# Shaping a minibinder against acylphosphatase

The target is acylphosphatase, a small enzyme that hydrolyses acyl phosphates. The site considered here combines a loop, the helix that follows it, and nearby strand residues, including the end of the chain.

Target sequence: MSRARAHVVVSGKVQGVYFRSETRDQALALGVTGWIRNRTDGTVEGVFEGDREMVEKLVRWCWQGPPAAEVSNVQVEWQDYTGEFSGFKIAF

Starting binder, a helical miniprotein of 87 residues: NKLLIELIELIIALIEIIEEENPEPKLEDLHILFVELKDLKKEVEEDGDSPLNRIMIRIIEEMMKFVKKLMKEVKKEIEEEKRRRER

The predicted pose of the binder on its target:
Amino acid sequence: MSRARAHVVVSGKVQGVYFRSETRDQALALGVTGWIRNRTDGTVEGVFEGDREMVEKLVRWCWQGPPAAEVSNVQVEWQDYTGEFSGFKIAF
Amino acid sequence: NKLLIELIELIIALIEIIEEENPEPKLEDLHILFVELKDLKKEVEEDGDSPLNRIMIRIIEEMMKFVKKLMKEVKKEIEEEKRRRER
């Protein structure tokens, strides 16, 4: 069972639609740690850590997002697992 | 000590949210903050009765009142903007 870390940037109509709250709910259900935040350029940025299969599921979910979201792109950079997170937080 | 650090982090978050100019992300942030304040209040109540914990609860309650007031104001801004666009 391999561990993974993904840095993601989600583009589209993704702010003000509760994208971050629903991402946290998904992450907690999958046992994925990390954080997610709004960026000033209108995107949503996050770092997901956990079991590779579960992180991949969370990244796939980001393409869908919550019902009010209109996701145009999900940029993913795979990185080495660090183990630095104990939960999943919304960063401001 | 851990609970106090969490409260300080939420105070900082409120300060940053106040500076947000776009009302829709601002409203979302205020809603998230309100839920986190409510959850923190529950954690402090479960931690027991102490002078520090009583002070933290008072601060949390005042922050929740202020956040609710801000949410009403931002909702009003969003509705006014919608009416301008539809005319």
């Amino acid at each position: 069972m391999s561990r993974a870390r993904a840095h993601v940037v989600v583009s589209g109509k993704v702010q003000g639609v509760y994208f971050r709250s629903e991402t946290r709910d998904q992450a907690l259900a999958l046992g994925v740690t990390g954080w997610i935040r709004n960026r000033t350029d209108g995107t949503v940025e996050g770092v997901f850590e956990g079991d590779r299969e579960m992180v991949e599921k969370l990244v796939r979910w980001c393409w869908q997002g919550p019902p009010a979201a209109e996701v145009s792109n999900v940029q993913v950079e795979w990185q080495d697992y660090t183990g630095e997170f104990s939960g999943f937080k919304i960063a401001f | 000590n851990k609970l106090l650090i969490e409260l300080i982090e939420l105070i900082i978050a409120l300060i940053e949210i106040i500076e947000e100019e776009n009302p829709e992300p601002k409203l979302e942030d205020l809603h998230i903050l309100f839920v986190e304040l409510k959850d923190l209040k529950k954690e402090v109540e479960e931690d027991g009765d102490s002078p520090l914990n009583r002070i933290m609860i008072r601060i949390i309650e005042e922050m929740m009142k202020f956040v609710k007031k801000l949410m009403k104001e931002v909702k009003k801004e969003i509705e006014e903007e919608k009416r301008r666009r539809e005319r």

All structures and binding effects described here come from computation, not measurement.

## D to I at position 29

The starting binder has no reliable pose, so its D29 has no assignable partners. Is isoleucine here positive, negative or null for affinity?

Prediction: Negative, most likely. The pose remains uncertain, leaving no contacts to explain the decline. The starting design stays.

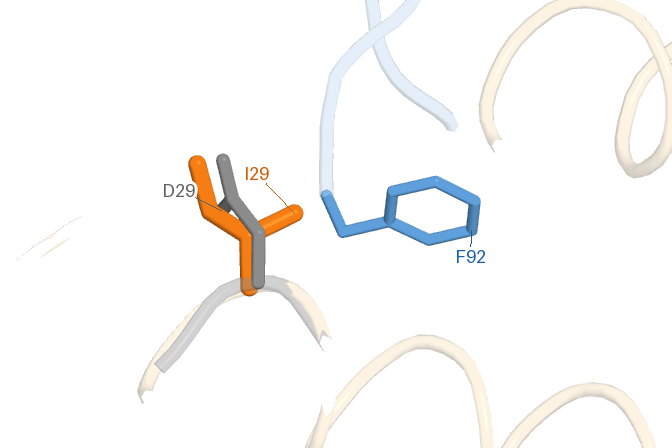
D to I at position 29 near target F92, with the old binder laid onto the new pose (old side chain gray, new orange, target residues blue). Each close-up shows one of several predicted models, with close polar atoms joined by dashes; a bond that most other predictions lack is treated as absent in the text.

## D to Q at position 29

With glutamine replacing that same aspartate, does the variant bind more tightly than the starting design?

Prediction: No, binding is expected to weaken. Again no dependable pose emerges, and the aspartate stays.

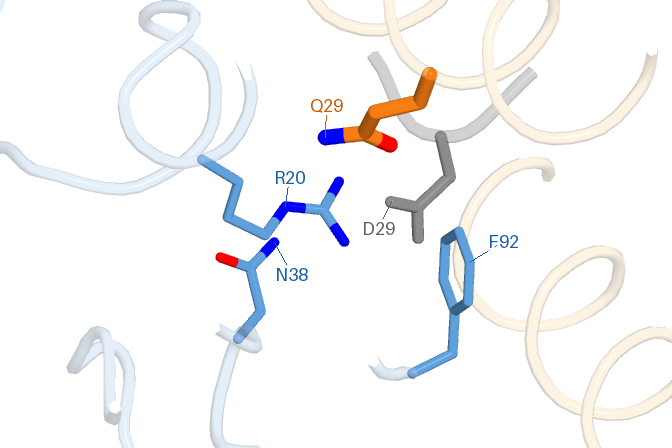
D to Q at position 29, with target R20, N38 and F92.

## P to I at position 25

Binder P25, in helix 2, also lacks assignable contacts. Is the binder improved by isoleucine here?

Prediction: It appears so, greatly. A credible pose emerges, with I25 against target Q15. Removing proline, which lacks a backbone NH, may also steady the helix. This becomes the best design so far.

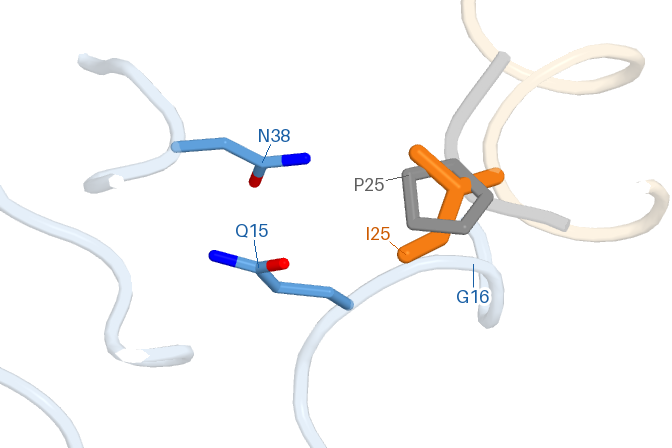
P to I at position 25, with target Q15, G16 and N38.

## E to Y at position 28, H to Y at 31, V to W at 35

In helix 2, binder E28 hydrogen-bonds to the backbone of target G16, V17 and Y18, rests against G16 and Y18, and forms a salt bridge with R20. Binder H31 meets target Y18, and binder V35 grazes target R24. How would you characterise binding with three bulky aromatics here?

Prediction: Severely impaired binding. The pose becomes unreliable and the variant is dropped, though this comparison cannot apportion blame.

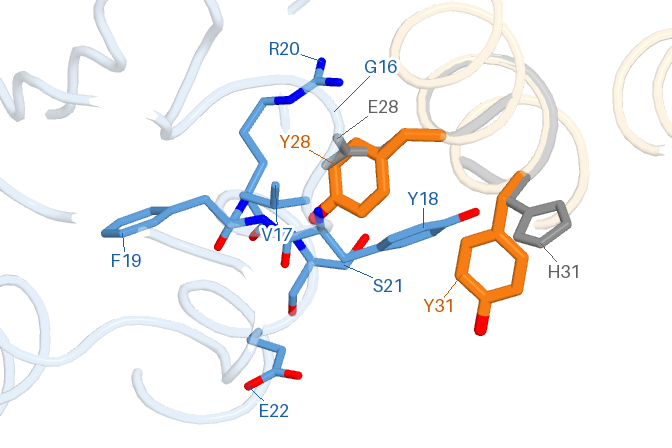
E to Y at position 28 and H to Y at 31, overlaid on the earlier pose beside target G16 through E22.

## E to Y at position 28

Should we expect a boost when tyrosine replaces only binder E28, the partner of the target's loop backbone and R20?

Prediction: No, expect a steep decline. This replacement alone unsettles the pose, probably because a neutral ring cannot reproduce the carboxylate's hydrogen bonds and charge pairing.

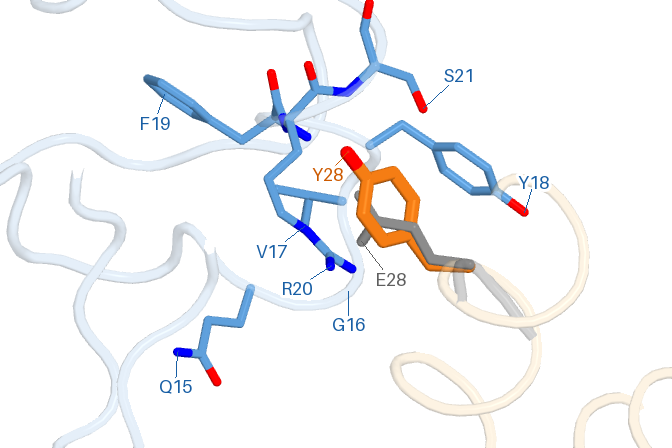
E to Y at position 28, overlaid on the earlier pose beside target Q15 through S21.

## E to L at position 28

Leucine is closer in size to that loop-binding glutamate. Briefly, what does it do to binding?

Prediction: It sharply impairs it. The binder again cannot be placed reliably, suggesting that the missing carboxylate matters beyond any problem of bulk. Glutamate stays.

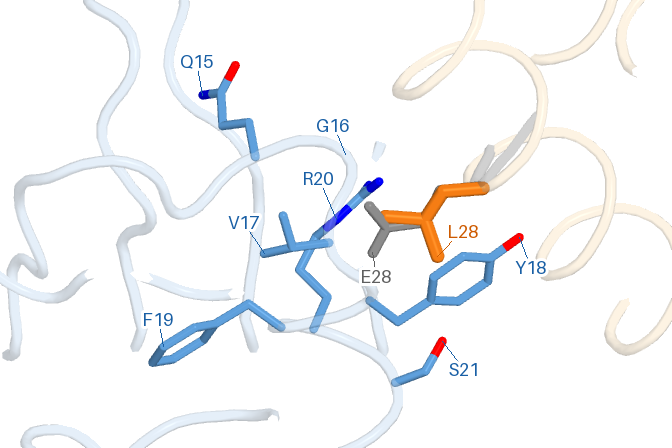
E to L at position 28, overlaid on the earlier pose beside target Q15 through S21.

## E to Y at position 6, L to I at 10, E to D at 24

Binder E6 and L10, in helix 1, make no lasting target contact, while E24 in helix 2 brushes target G16. How would you rate this combination for affinity?

Prediction: Null, most likely. Binder D24 settles against target G16 and binder L33 reaches target F92, without evident net benefit. None of the replacements is kept.

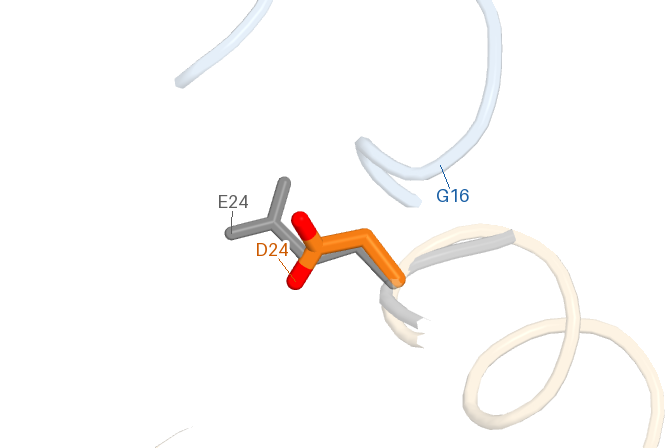
E to D at position 24, with target G16.

## D to L at position 29

In the current pose, binder D29 forms a salt bridge with target R20 and touches target F92. Does a leucine variant bind more tightly than the best design so far?

Prediction: No, modelled binding is far weaker, and the pose becomes uncertain. Isoleucine, glutamine and leucine all remove the charge and all fare worse, suggesting that the salt bridge matters.

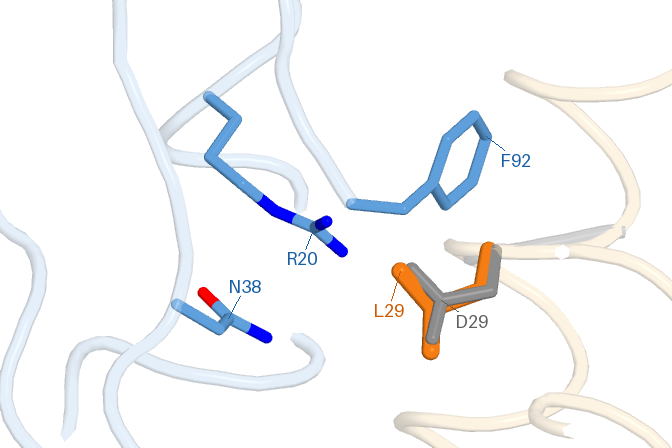
D to L at position 29, overlaid on the earlier pose beside target R20, N38 and F92.

## I to T at position 32

Binder I32, in helix 2, lies against target I90 and F92. Does threonine improve the binder?

Prediction: It appears not; binding worsens. Both contacts persist, but binder D29 loses touch with target F92. A hydroxyl probably suits this hydrophobic patch poorly.

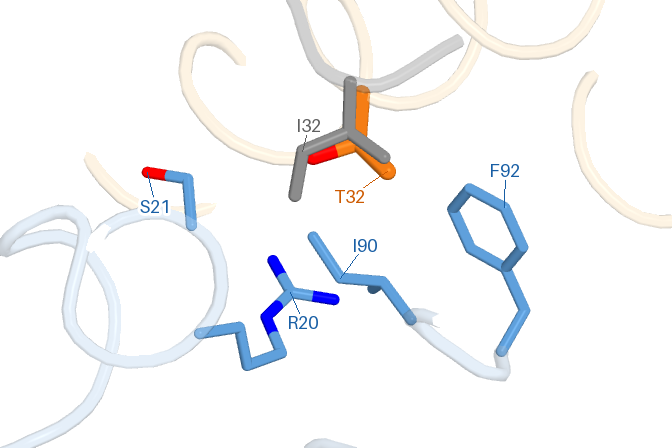
I to T at position 32, with target R20, S21, I90 and F92.

## E to F at position 24

Binder E24 only skims target G16. What is the binding outcome with phenylalanine?

Prediction: Improved binding, and the replacement is carried forward. The ring lies against target G16, perhaps covering its exposed backbone. Aspartate also makes that contact in the earlier combination without a gain, so contact alone does not explain the result.

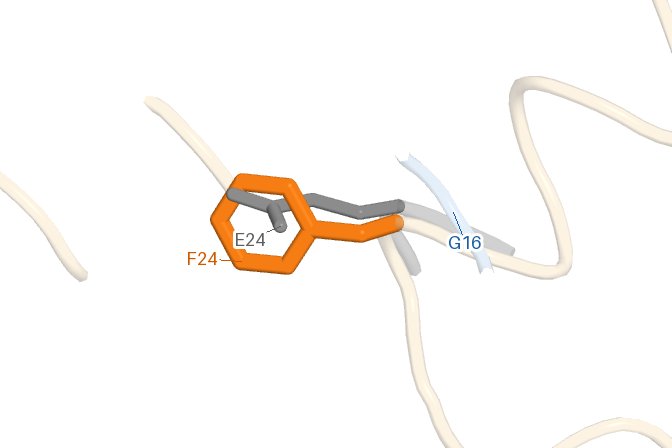
E to F at position 24, with target G16.

## E to D at position 28, I to A at 32, V to I at 35

Binder E28 holds the target's loop and R20, binder I32 meets target I90 and F92, and binder V35 now has no steady partner. Should we expect these replacements to boost binding?

Prediction: Yes, a large boost is likely, and all three are kept. Binder D28 and A32 preserve their predecessors' contacts, while I35 reaches target R24. Binder E6 gains a salt bridge with target K89, and binder L10 and L33 meet target F92. Meanwhile, binder F24, I25 and D29 lose their packing against target G16, Q15 and F92, respectively.

Shorter side chains at 28 and 32 may let the helices seat more snugly, but no single replacement can be credited.

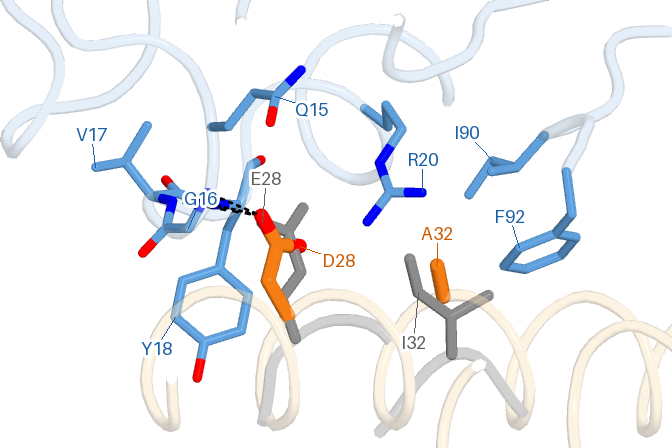
E to D at position 28 and I to A at 32, with target Q15 through Y18, R20, I90 and F92.

## A to L at position 32

Binder A32 sits against target I90 and F92. In brief, how does leucine affect binding?

Prediction: It greatly impairs it. Leucine adds contacts with target R20 and S21, but binder E36 loses its packing against target K89 and its hydrogen bond to the target I90 backbone. The extra bulk may wedge the helix away. Alanine stays.

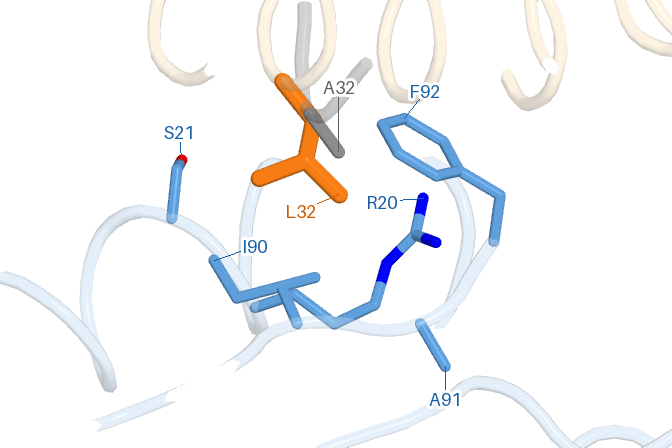
A to L at position 32, with target R20, S21 and I90 through F92.

## V to T at position 74

Binder V74, in helix 3, has no persistent target contact. Is threonine positive, negative or null for affinity?

Prediction: Null, most likely. The similarly sized threonine does not engage the target either, which probably explains the indifference. Valine stays.

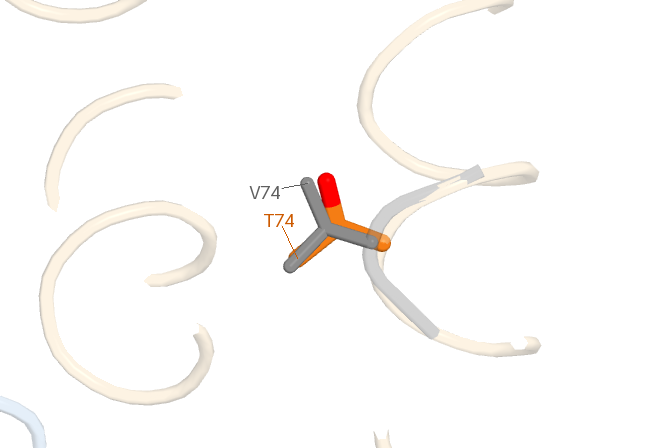
V to T at position 74, with no target residue near enough to draw.

## L to A at position 10, L to Y at 33, E to R at 36

Binder L10 and L33 touch target F92. Binder E36, in helix 2, lies against target K89 and I90 and hydrogen-bonds to the latter's backbone. Does this variant bind more tightly than the best design so far?

Prediction: No, expect weaker binding. Binder Y33 and R36 contact target F92, but binder A10 and A32 do not. The backbone hydrogen bond disappears, although binder I35 gains target I90. Lost packing and a positive charge near target K89 could both contribute. The variant is dropped.

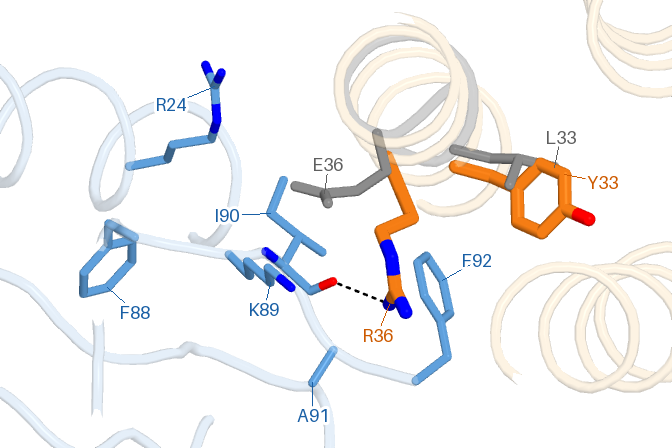
E to R at position 36 and L to Y at 33, with target R24 and F88 through F92.

## E to H at position 36

Is the binder improved by histidine alone in place of E36, its link to target K89 and I90?

Prediction: It appears not; binding worsens. Histidine keeps the backbone hydrogen bond but loses the packing. Binder I17 leaves target F92, while binder I35 gains target S21 and I90. Both replacements at 36 remove an acid beside target K89, a plausible shared cost.

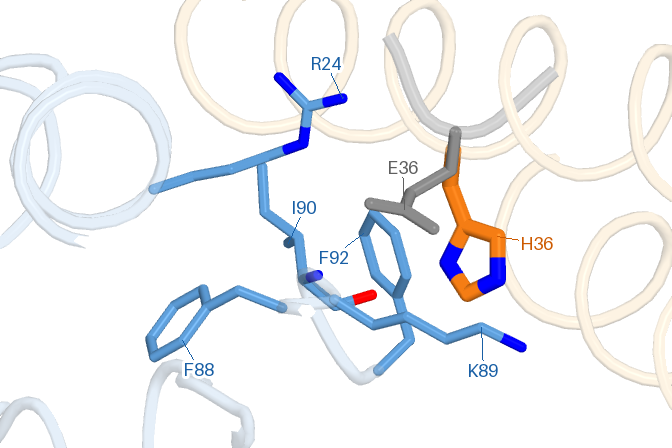
E to H at position 36, with target R24, F88, K89, I90 and F92.

## I to L at position 25

Binder I25 now only grazes target Q15 and G16. How would you characterise binding with leucine?

Prediction: Essentially unchanged binding, although leucine rests against target Q15. This suggests that the earlier gain here owes more to removing proline than to a particular contact. Isoleucine stays.

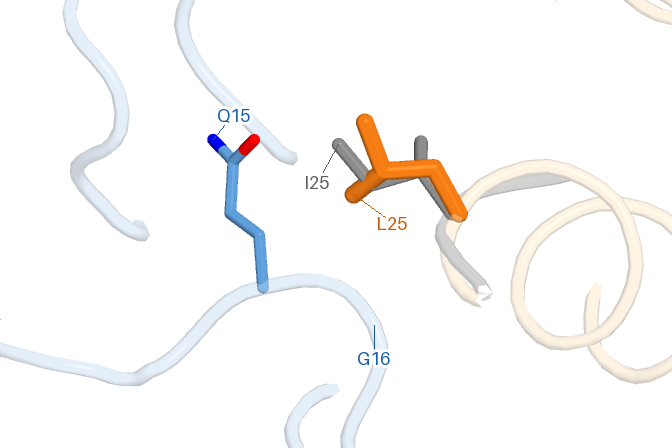
I to L at position 25, with target Q15 and G16.

## E to W at position 6

Binder E6 forms a salt bridge with target K89. Should we expect tryptophan to boost binding?

Prediction: No, expect little change. The ring lies against target K89, while binder E43 loses its salt bridge to that lysine and binder I17 leaves target F92. Gains and losses may cancel. Glutamate stays.

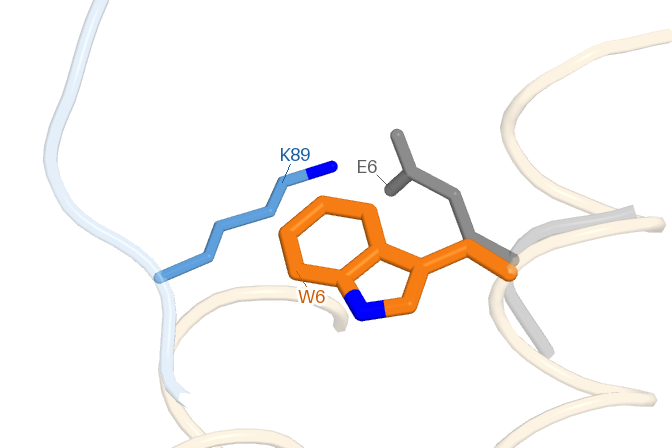
E to W at position 6, with target K89.

## What this target wants from a binder

The best design overall carries E to F at position 24, P to I at 25, E to D at 28, I to A at 32 and V to I at 35. It has a well-defined modelled interface and is predicted to bind far better than the start.

Final sequence: NKLLIELIELIIALIEIIEEENPFIKLDDLHALFIELKDLKKEVEEDGDSPLNRIMIRIIEEMMKFVKKLMKEVKKEIEEEKRRRER

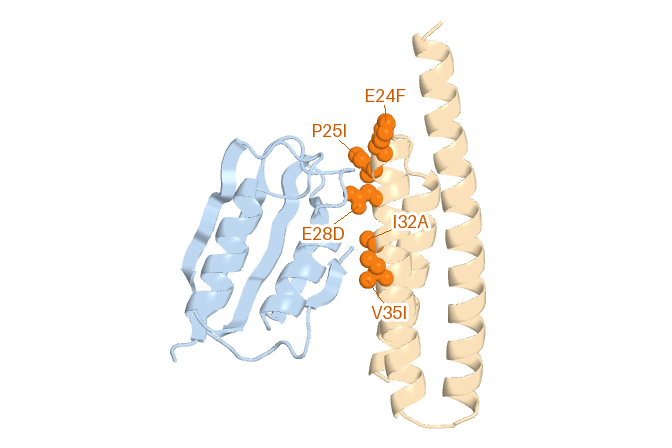
The final complex, with the target pale blue, the binder pale orange and side chains that differ from the start as orange spheres.

The predictions favor an interface carried by binder helix 2, with acids at 28 for the target's G16 to Y18 backbone and R20, at 29 for target R20, and at 36 beside target K89 and I90. Binder D39 adds a salt bridge to target R24, as binder E6 and E43 do to target K89.

They also favor a small nonpolar residue at binder position 32, facing target I90 and F92, with binder L10, A13, I17 and L33 gathered around that phenylalanine. Binder H31 and I35 cover target Y18 and R24, though their individual contributions are untested. At the binder's edge, phenylalanine suits position 24, and either isoleucine or leucine suits 25.

The predictions argue against proline at 25, against threonine or leucine at 32, and against giving up the acids at 28, 29 or 36.